# Mutations in an antibody Fv designed against a YheU family protein

The target is a YheU family protein from Catenulispora, or possibly one domain of it. Its site spans strands and neighbouring loops and helices, where aromatic and small side chains lie among acidic ones.

Target sequence: MDRVDLEALVVRLVDQVQRDGYAVEYEVEDPASLRELLRHEARHRGIRIQTGTVTADERAVWVYRPAEGESPRTSEEAE

Starting Fv: VH: QVQLVQSGAEVKKPGASVKVSCKASGYNIPILQVHWVRQAPGQGLEWMGYIFLNRSRTKYNEKFRGKATMTSDTSASTAYMELSSLRSDDTAVYYCARPRIRTYNFPYWGQGTTVTVSS VL: DIVMTQSPSTLSASVGDRVTITCKASQDIKKYLAWYQQKPGKAPKLLISDTSTLQSGVPSRFSGSGSGTEFTLTISSLQPDDFATYFCQQNLTVPLTFGQGTKLEIK

The two are predicted to dock like this:
Amino acid sequence: MDRVDLEALVVRLVDQVQRDGYAVEYEVEDPASLRELLRHEARHRGIRIQTGTVTADERAVWVYRPAEGESPRTSEEAE
Amino acid sequence: QVQLVQSGAEVKKPGASVKVSCKASGYNIPILQVHWVRQAPGQGLEWMGYIFLNRSRTKYNEKFRGKATMTSDTSASTAYMELSSLRSDDTAVYYCARPRIRTYNFPYWGQGTTVTVSS
Amino acid sequence: DIVMTQSPSTLSASVGDRVTITCKASQDIKKYLAWYQQKPGKAPKLLISDTSTLQSGVPSRFSGSGSGTEFTLTISSLQPDDFATYFCQQNLTVPLTFGQGTKLEIK
Repeated sequence: MDRVDLEALVVRLVDQVQRDGYAVEYEVEDPASLRELLRHEARHRGIRIQTGTVTADERAVWVYRPAEGESPRTSEEAE
Repeated sequence: QVQLVQSGAEVKKPGASVKVSCKASGYNIPILQVHWVRQAPGQGLEWMGYIFLNRSRTKYNEKFRGKATMTSDTSASTAYMELSSLRSDDTAVYYCARPRIRTYNFPYWGQGTTVTVSS
Repeated sequence: DIVMTQSPSTLSASVGDRVTITCKASQDIKKYLAWYQQKPGKAPKLLISDTSTLQSGVPSRFSGSGSGTEFTLTISSLQPDDFATYFCQQNLTVPLTFGQGTKLEIK
């Protein structure tokens, strides 16, 4: 994935996490680099995020935005 | 509220094929991945693999490579699994399931589709 | 592949009993173990994730413990609704694998 495509991916994922509270990207070539770029973009926007990989799928990167004081939750997330 | 609704039971003869569907609905968070699990009569659970709903990419348990073909229709939020060259030992209940976003365990399951292969 | 082995295969017990079901992994799976309950004709229900984390709506009489290669599910005071088959599952790596099941029957 070239740099322009990676930058667009980071913007899209952080947009989604701001809107929906979380995002997941699958089949990531370099999860450590993507996670670092996600943290950088979140800092630039002034939002707090958590990120990691899916247990049993180290190429799946998730991003999660806790609500201020309370986590925004969906019916499928009990974390 | 998350729901996974599967197609109805199927009775097939050896050598035939069957295609099971799993429609996902009621999501507040996009469902990006559906896993398939089978259970032969009176037996345990076997993970078959997964498919991404937003892209036609799959991961198969090697045991089922060549037997199962997973596809999806993103606009219908539906995953499919086709079983080919059916044999009597393909008789099972086939479940679709949605994993947690951080780990591959399954809080959401379809109701199951019974496939019976009899000569 | 990581083999998950449950014991016993069948367990007979009475309402009010304390029961324990064991799950062994063929290699170290850290804490990445889940427990499911399944009743006849129904899909499995997730009870416990990450060895010991109770899922929402699951009664507190259910508990899980263990680490590495040996894990237990305990029901402290068995209720009529608890007669079912129980499965463990590792989620450290693919292929995801399940134990063969433990059928909990009324004595």

Binder residues are labelled VH or VL and numbered sequentially along each chain. All structures and outcomes are computed, and none is confirmed by experiment.

## 1. VH Arg98 to Asn

VH Arg98, in CDR-H3, only grazes target Tyr22. The Asn variant is predicted to engage the target less strongly than the running best, here the starting design. No reliable pose emerges, and so slight an original contact does not explain the loss.

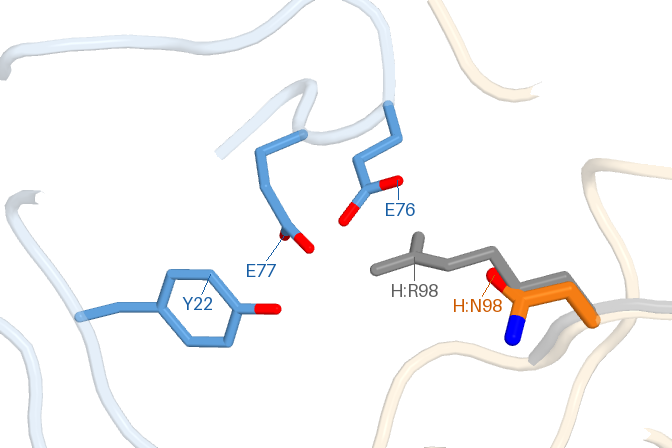
VH Arg98 to Asn is overlaid on the earlier pose, with the old side chain gray, the new one orange, and target Tyr22, Glu76 and Glu77 blue. The close-ups each come from a single predicted structure, whose polar contacts are dashed; the text counts only contacts that most of the models share.

## 2. VH Tyr50 to His and VL Asn91 to His

VH Tyr50 in CDR-H2 brushes target Asp57, while VL Asn91 in CDR-L3 just reaches target Thr55 and Ala56. In this variant, the modelled bond with the target is about as strong as in the running best. Neither histidine can be placed with confidence, though the tolerance fits the marginal original contacts. Neither mutation is kept.

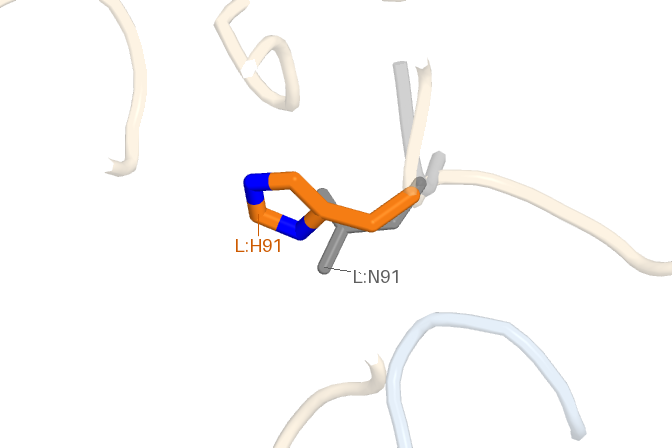
VL Asn91 to His is shown with no target residue close enough to draw.

## 3. VH Arg98 to Gln

Glutamine, a longer amide than asparagine, replaces VH Arg98 at the edge of target Tyr22. Predicted engagement of the target wanes relative to the running best. The pose is uncertain, but a longer neutral side chain apparently cannot stand in for arginine either.

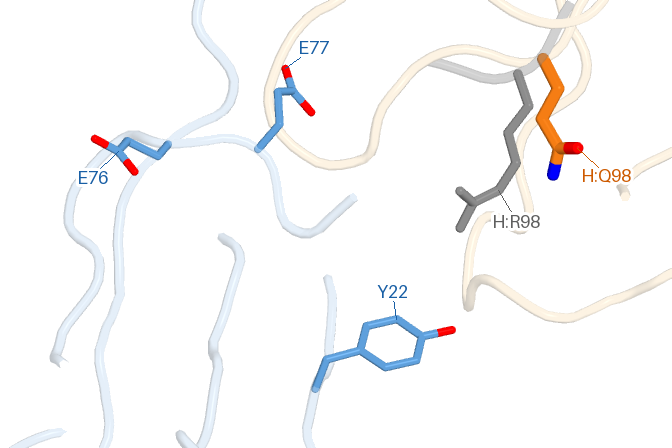
VH Arg98 to Gln is shown with target Tyr22, Glu76 and Glu77.

## 4. VH Ile29 to Phe and VH Arg102 to Ile

VH Ile29 in CDR-H1 rests against target Tyr22. VH Arg102 in CDR-H3 lies against target Trp62, forms a salt bridge with target Glu79 and shares a backbone hydrogen bond with target Thr55. The variant is expected to engage the target less strongly than the running best. Its contacts are unresolved. Isoleucine cannot keep the salt bridge, a plausible cost, although the bulkier phenylalanine may also contribute.

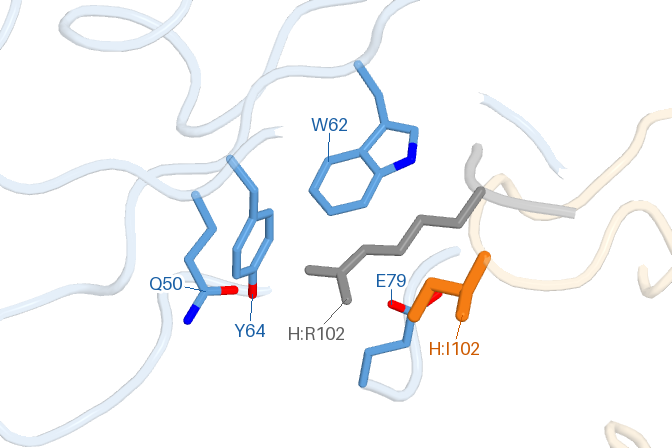
VH Arg102 to Ile is overlaid on the earlier pose beside target Gln50, Trp62, Tyr64 and Glu79.

## 5. VH Tyr50 to Ser and VH Tyr104 to Arg

VH Tyr50 lightly touches target Asp57, and VH Tyr104 in CDR-H3 covers target Val54 and Ala56. In this variant, the computed bond with the target is weaker than in the running best. No dependable pose is available. These small nonpolar loop residues may suit a ring better than a charged group, but the two mutations cannot be separated.

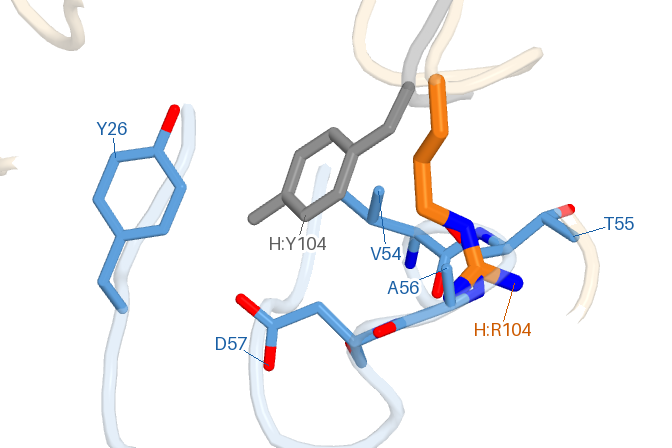
VH Tyr104 to Arg is overlaid on the earlier pose beside target Tyr26 and Val54 through Asp57.

## 6. VH Arg98 to Gly

This mutation removes the VH Arg98 side chain that skims target Tyr22. Modelled engagement falls below that of the running best, and the pose is uncertain. Since Asn, Gln and Gly all lose ground, arginine may supply useful charge near target Glu76 and Glu77, or support the shape of CDR-H3.

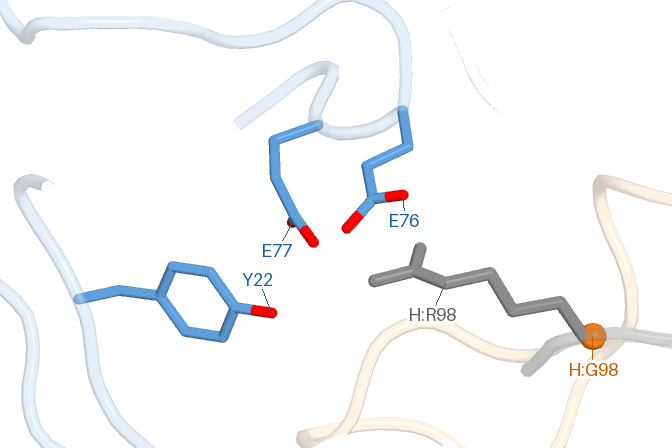
VH Arg98 to Gly is overlaid on the earlier pose beside target Tyr22, Glu76 and Glu77.

## 7. VH Arg102 to His

VH Arg102, which contacts target Thr55, Trp62 and Glu79, now changes alone. The His variant is predicted to engage the target less strongly than the running best. Its contacts cannot be assigned, but the shorter, mostly neutral histidine probably lacks the reach and charge to serve both the tryptophan and the glutamate.

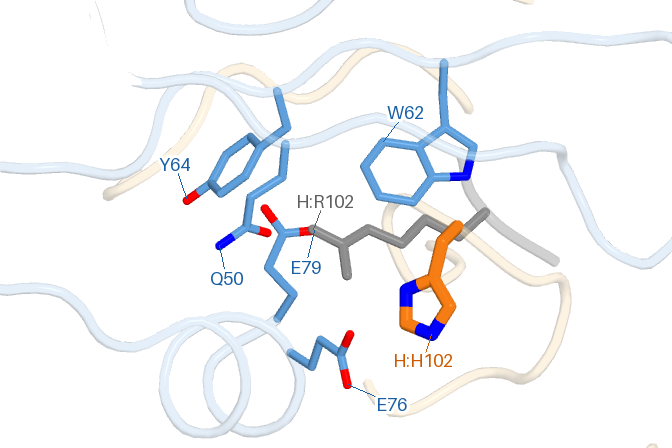
VH Arg102 to His is shown with target Gln50, Trp62, Tyr64, Glu76 and Glu79.

## 8. VH Arg100 to Lys and VH Tyr104 to Asp

In CDR-H3, VH Arg100 makes glancing contact with target Glu79, and VH Tyr104 sits against target Val54 and Ala56. In this variant, the predicted bond with the target is weaker than in the running best. No clear pose results. Aspartate removes the ring and could repel target Asp57, though an effect of the more conservative lysine cannot be excluded.

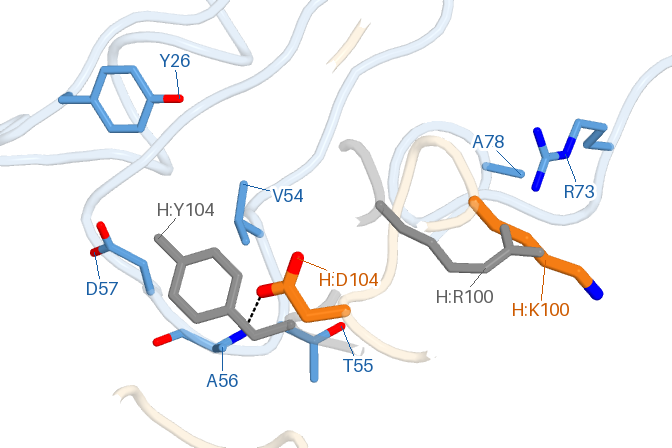
VH Tyr104 to Asp and VH Arg100 to Lys are shown with target Tyr26, Val54 through Asp57, Arg73 and Ala78.

## 9. VH Arg55 to Ile and VH Arg100 to Tyr

VH Arg55 in CDR-H2 forms a salt bridge with target Glu25 but lies near the like charge of target Arg12. VH Arg100 just reaches target Glu79. Computed engagement wanes relative to the running best, which is still the starting design. The pose is unresolved, but removing two positive charges beside an acidic surface is a plausible cause.

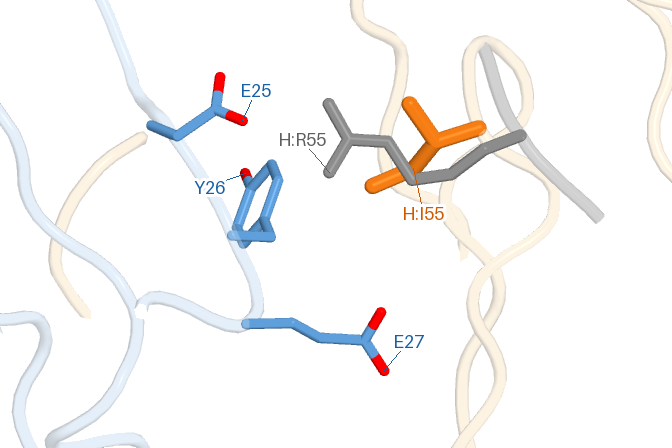
VH Arg55 to Ile is overlaid on the earlier pose beside target Glu25, Tyr26 and Glu27.

## 10. VH Phe52 to Asn

VH Phe52 in CDR-H2 leans on target Tyr26. The Asn variant is predicted to engage the target far more strongly than the running best, and the mutation is carried forward.

VH Asn52 keeps the tyrosine contact and adds a hydrogen bond to target Glu27. Elsewhere, VH Ile29 now meets target Asp20 and VH Arg55 meets target Glu27, while VH Pro30 loses its backbone hydrogen bond to target Tyr22. The small amide offers a donor that phenylalanine lacks, and probably lets the neighbouring loops settle differently.

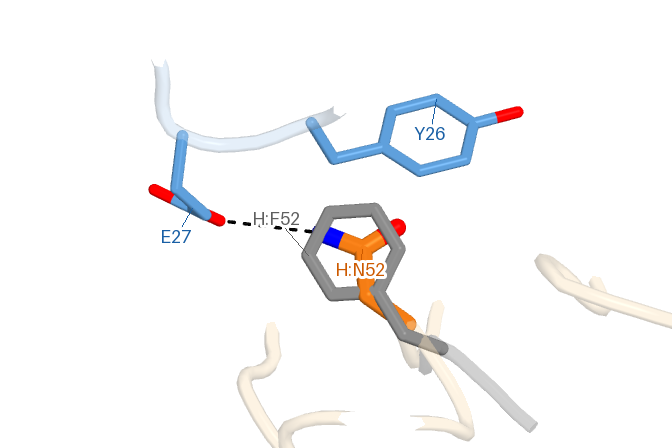
VH Phe52 to Asn is shown with target Tyr26 and Glu27.

## 11. VH Ile101 to Tyr and VH Arg102 to Ile

In the new running best, VH Ile101 in CDR-H3 touches target Tyr22 and Glu79, with a backbone hydrogen bond to the latter. VH Arg102 lies along target Trp62 and Tyr64 and hydrogen bonds to target Ser75. In this variant, the modelled bond with the target is far weaker than in the running best. No trustworthy pose emerges. Crowding by tyrosine and loss of arginine's polar reach could both contribute.

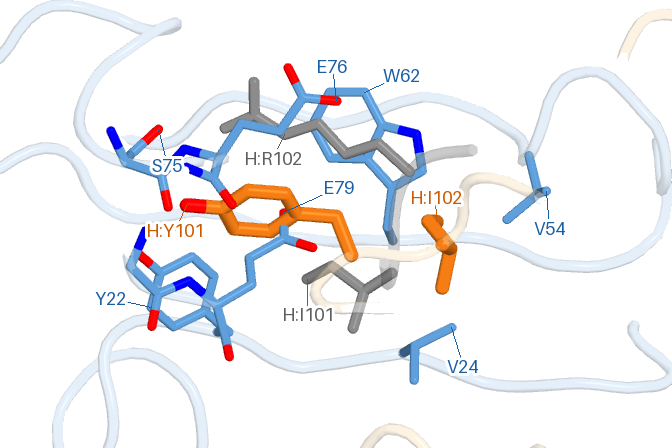
VH Ile101 to Tyr and VH Arg102 to Ile are overlaid on the earlier pose among target residues including Tyr22, Trp62, Ser75 and Glu79.

## 12. VL Thr93 to Ile

VL Thr93 in CDR-L3 brushes target Ala56. Predicted engagement persists at about the level of the running best, and the mutation is not kept. Isoleucine makes the same slight contact, suggesting a peripheral position. Contacts of VH Ile29 with target Asp20 and VH Tyr108 with target Glu79 disappear at no evident cost.

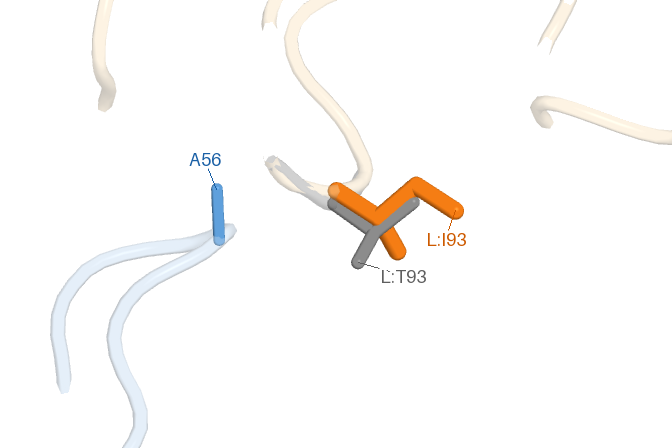
VL Thr93 to Ile is shown with target Ala56.

## 13. VH Arg57 to Pro

VH Arg57 in CDR-H2 rests against target Glu27. The Pro variant is expected to engage the target less strongly than the running best.

Proline retains that contact, and VH Ile101 gains one with target Trp62. However, VH Asn52 loses its hydrogen bond to target Glu27, VH Arg55 its salt bridge with target Glu25, and VH Ile29 its contact with target Asp20. Besides removing a charge, proline may distort the loop that positions these polar bonds.

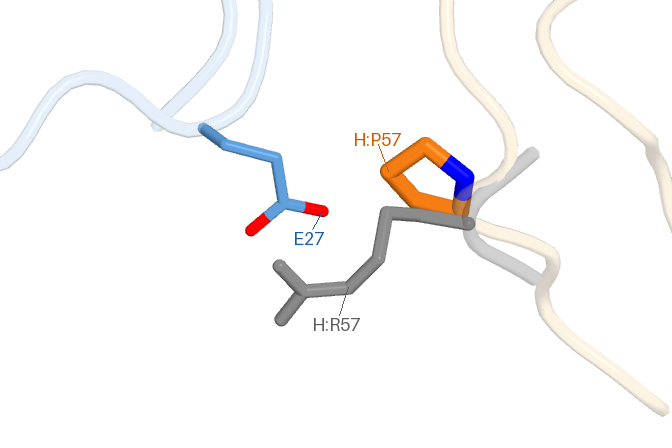
VH Arg57 to Pro is shown with target Glu27.

## 14. VH Gln33 to Val and VH Arg100 to Gln

VH Gln33 in CDR-H1 contacts target Tyr26, while VH Arg100 now lies against target Glu76 and hydrogen bonds to its backbone. In this variant, the computed bond with the target is weaker than in the running best.

Valine keeps the tyrosine contact, but VH Gln100 only grazes target Glu79. VH Pro30 and Tyr50 gain contacts, whereas VH Ile29 and Leu32 lose some, and VH Asn52 loses its hydrogen bond to target Glu27. The lost polar bonds may outweigh the gains, though neither mutation is isolated.

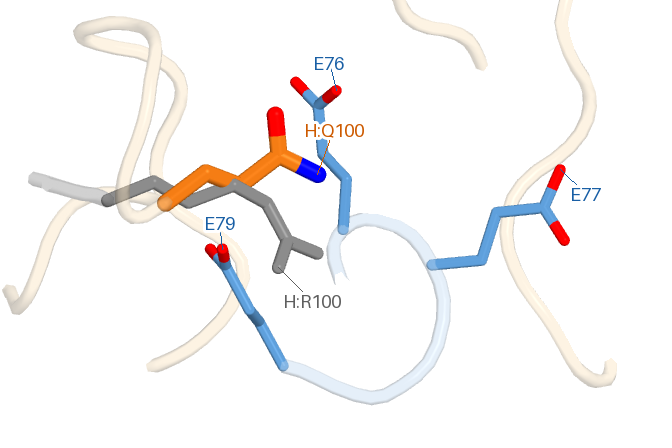
VH Arg100 to Gln is shown with target Glu76, Glu77 and Glu79.

## 15. VH Arg55 to Lys and VL Tyr32 to Asn

VH Arg55 pairs with target Glu25 and touches target Glu27, while VL Tyr32 in CDR-L1 sits against target Thr55. Predicted engagement intensifies relative to the running best, and both mutations are kept.

VH Lys55 preserves the arginine's contacts and also lies against target Tyr26, hydrogen bonding to its backbone. VL Asn32 scarcely reaches target Thr55. The slimmer lysine may fit this strand better, but the gain belongs to the pair.

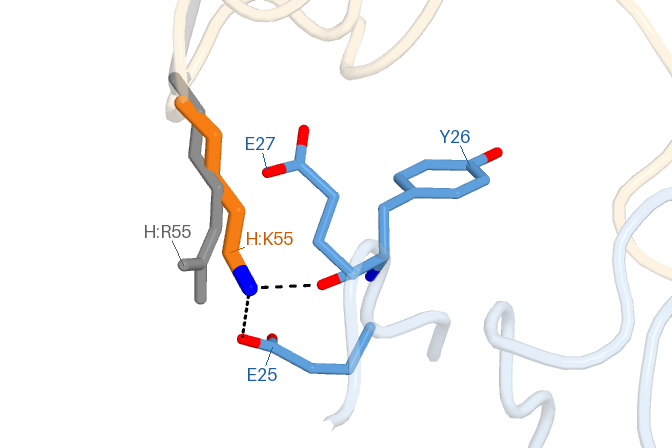
VH Arg55 to Lys is shown with target Glu25, Tyr26 and Glu27.

## Final design and target preferences

Design 15 is the overall best, carrying VH Phe52 to Asn, VH Arg55 to Lys and VL Tyr32 to Asn. It is predicted to bind far more strongly than the starting design, with moderate confidence in the modelled interface.

Final Fv: VH: QVQLVQSGAEVKKPGASVKVSCKASGYNIPILQVHWVRQAPGQGLEWMGYINLNKSRTKYNEKFRGKATMTSDTSASTAYMELSSLRSDDTAVYYCARPRIRTYNFPYWGQGTTVTVSS VL: DIVMTQSPSTLSASVGDRVTITCKASQDIKKNLAWYQQKPGKAPKLLISDTSTLQSGVPSRFSGSGSGTEFTLTISSLQPDDFATYFCQQNLTVPLTFGQGTKLEIK

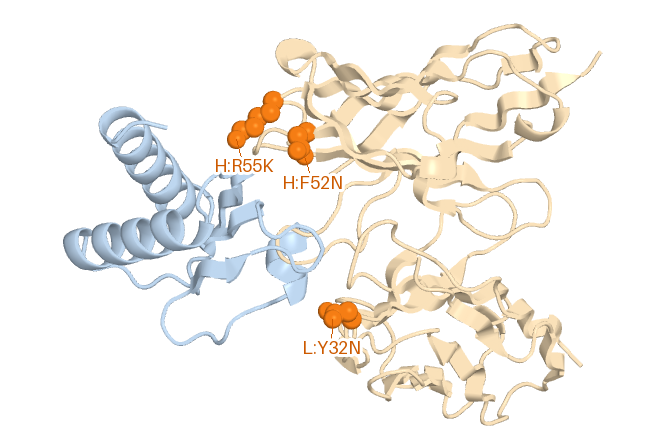
The final complex shows the target in pale blue and the binder in pale orange, with side chains that differ from the start as orange spheres.

The predictions favor an interface carried by VH, with hydrogen bond donors and positive charge facing target Glu25, Tyr26 and Glu27. The clearest preference is for the small amide of VH Asn52 over phenylalanine. VH Lys55 and Arg57 supply salt bridges, while VH Leu32 and Gln33 rest against the tyrosine.

In CDR-H3, they favor long, basic side chains at VH Arg98, which finally hydrogen bonds to target Tyr22, and VH Arg102, which meets target Trp62 and Gln50. With less certainty, since these change only in pairs, they favor keeping VH Arg100, aliphatic VH Ile29 and Ile101 against target Tyr22, and aromatic VH Tyr104 over target Val54, Ala56 and Asp57.

The VL positions examined appear more tolerant. The changes to avoid, according to the predictions, are neutral replacements for the CDR-H3 arginines, proline in place of VH Arg57, and probably a charged residue in place of VH Tyr104.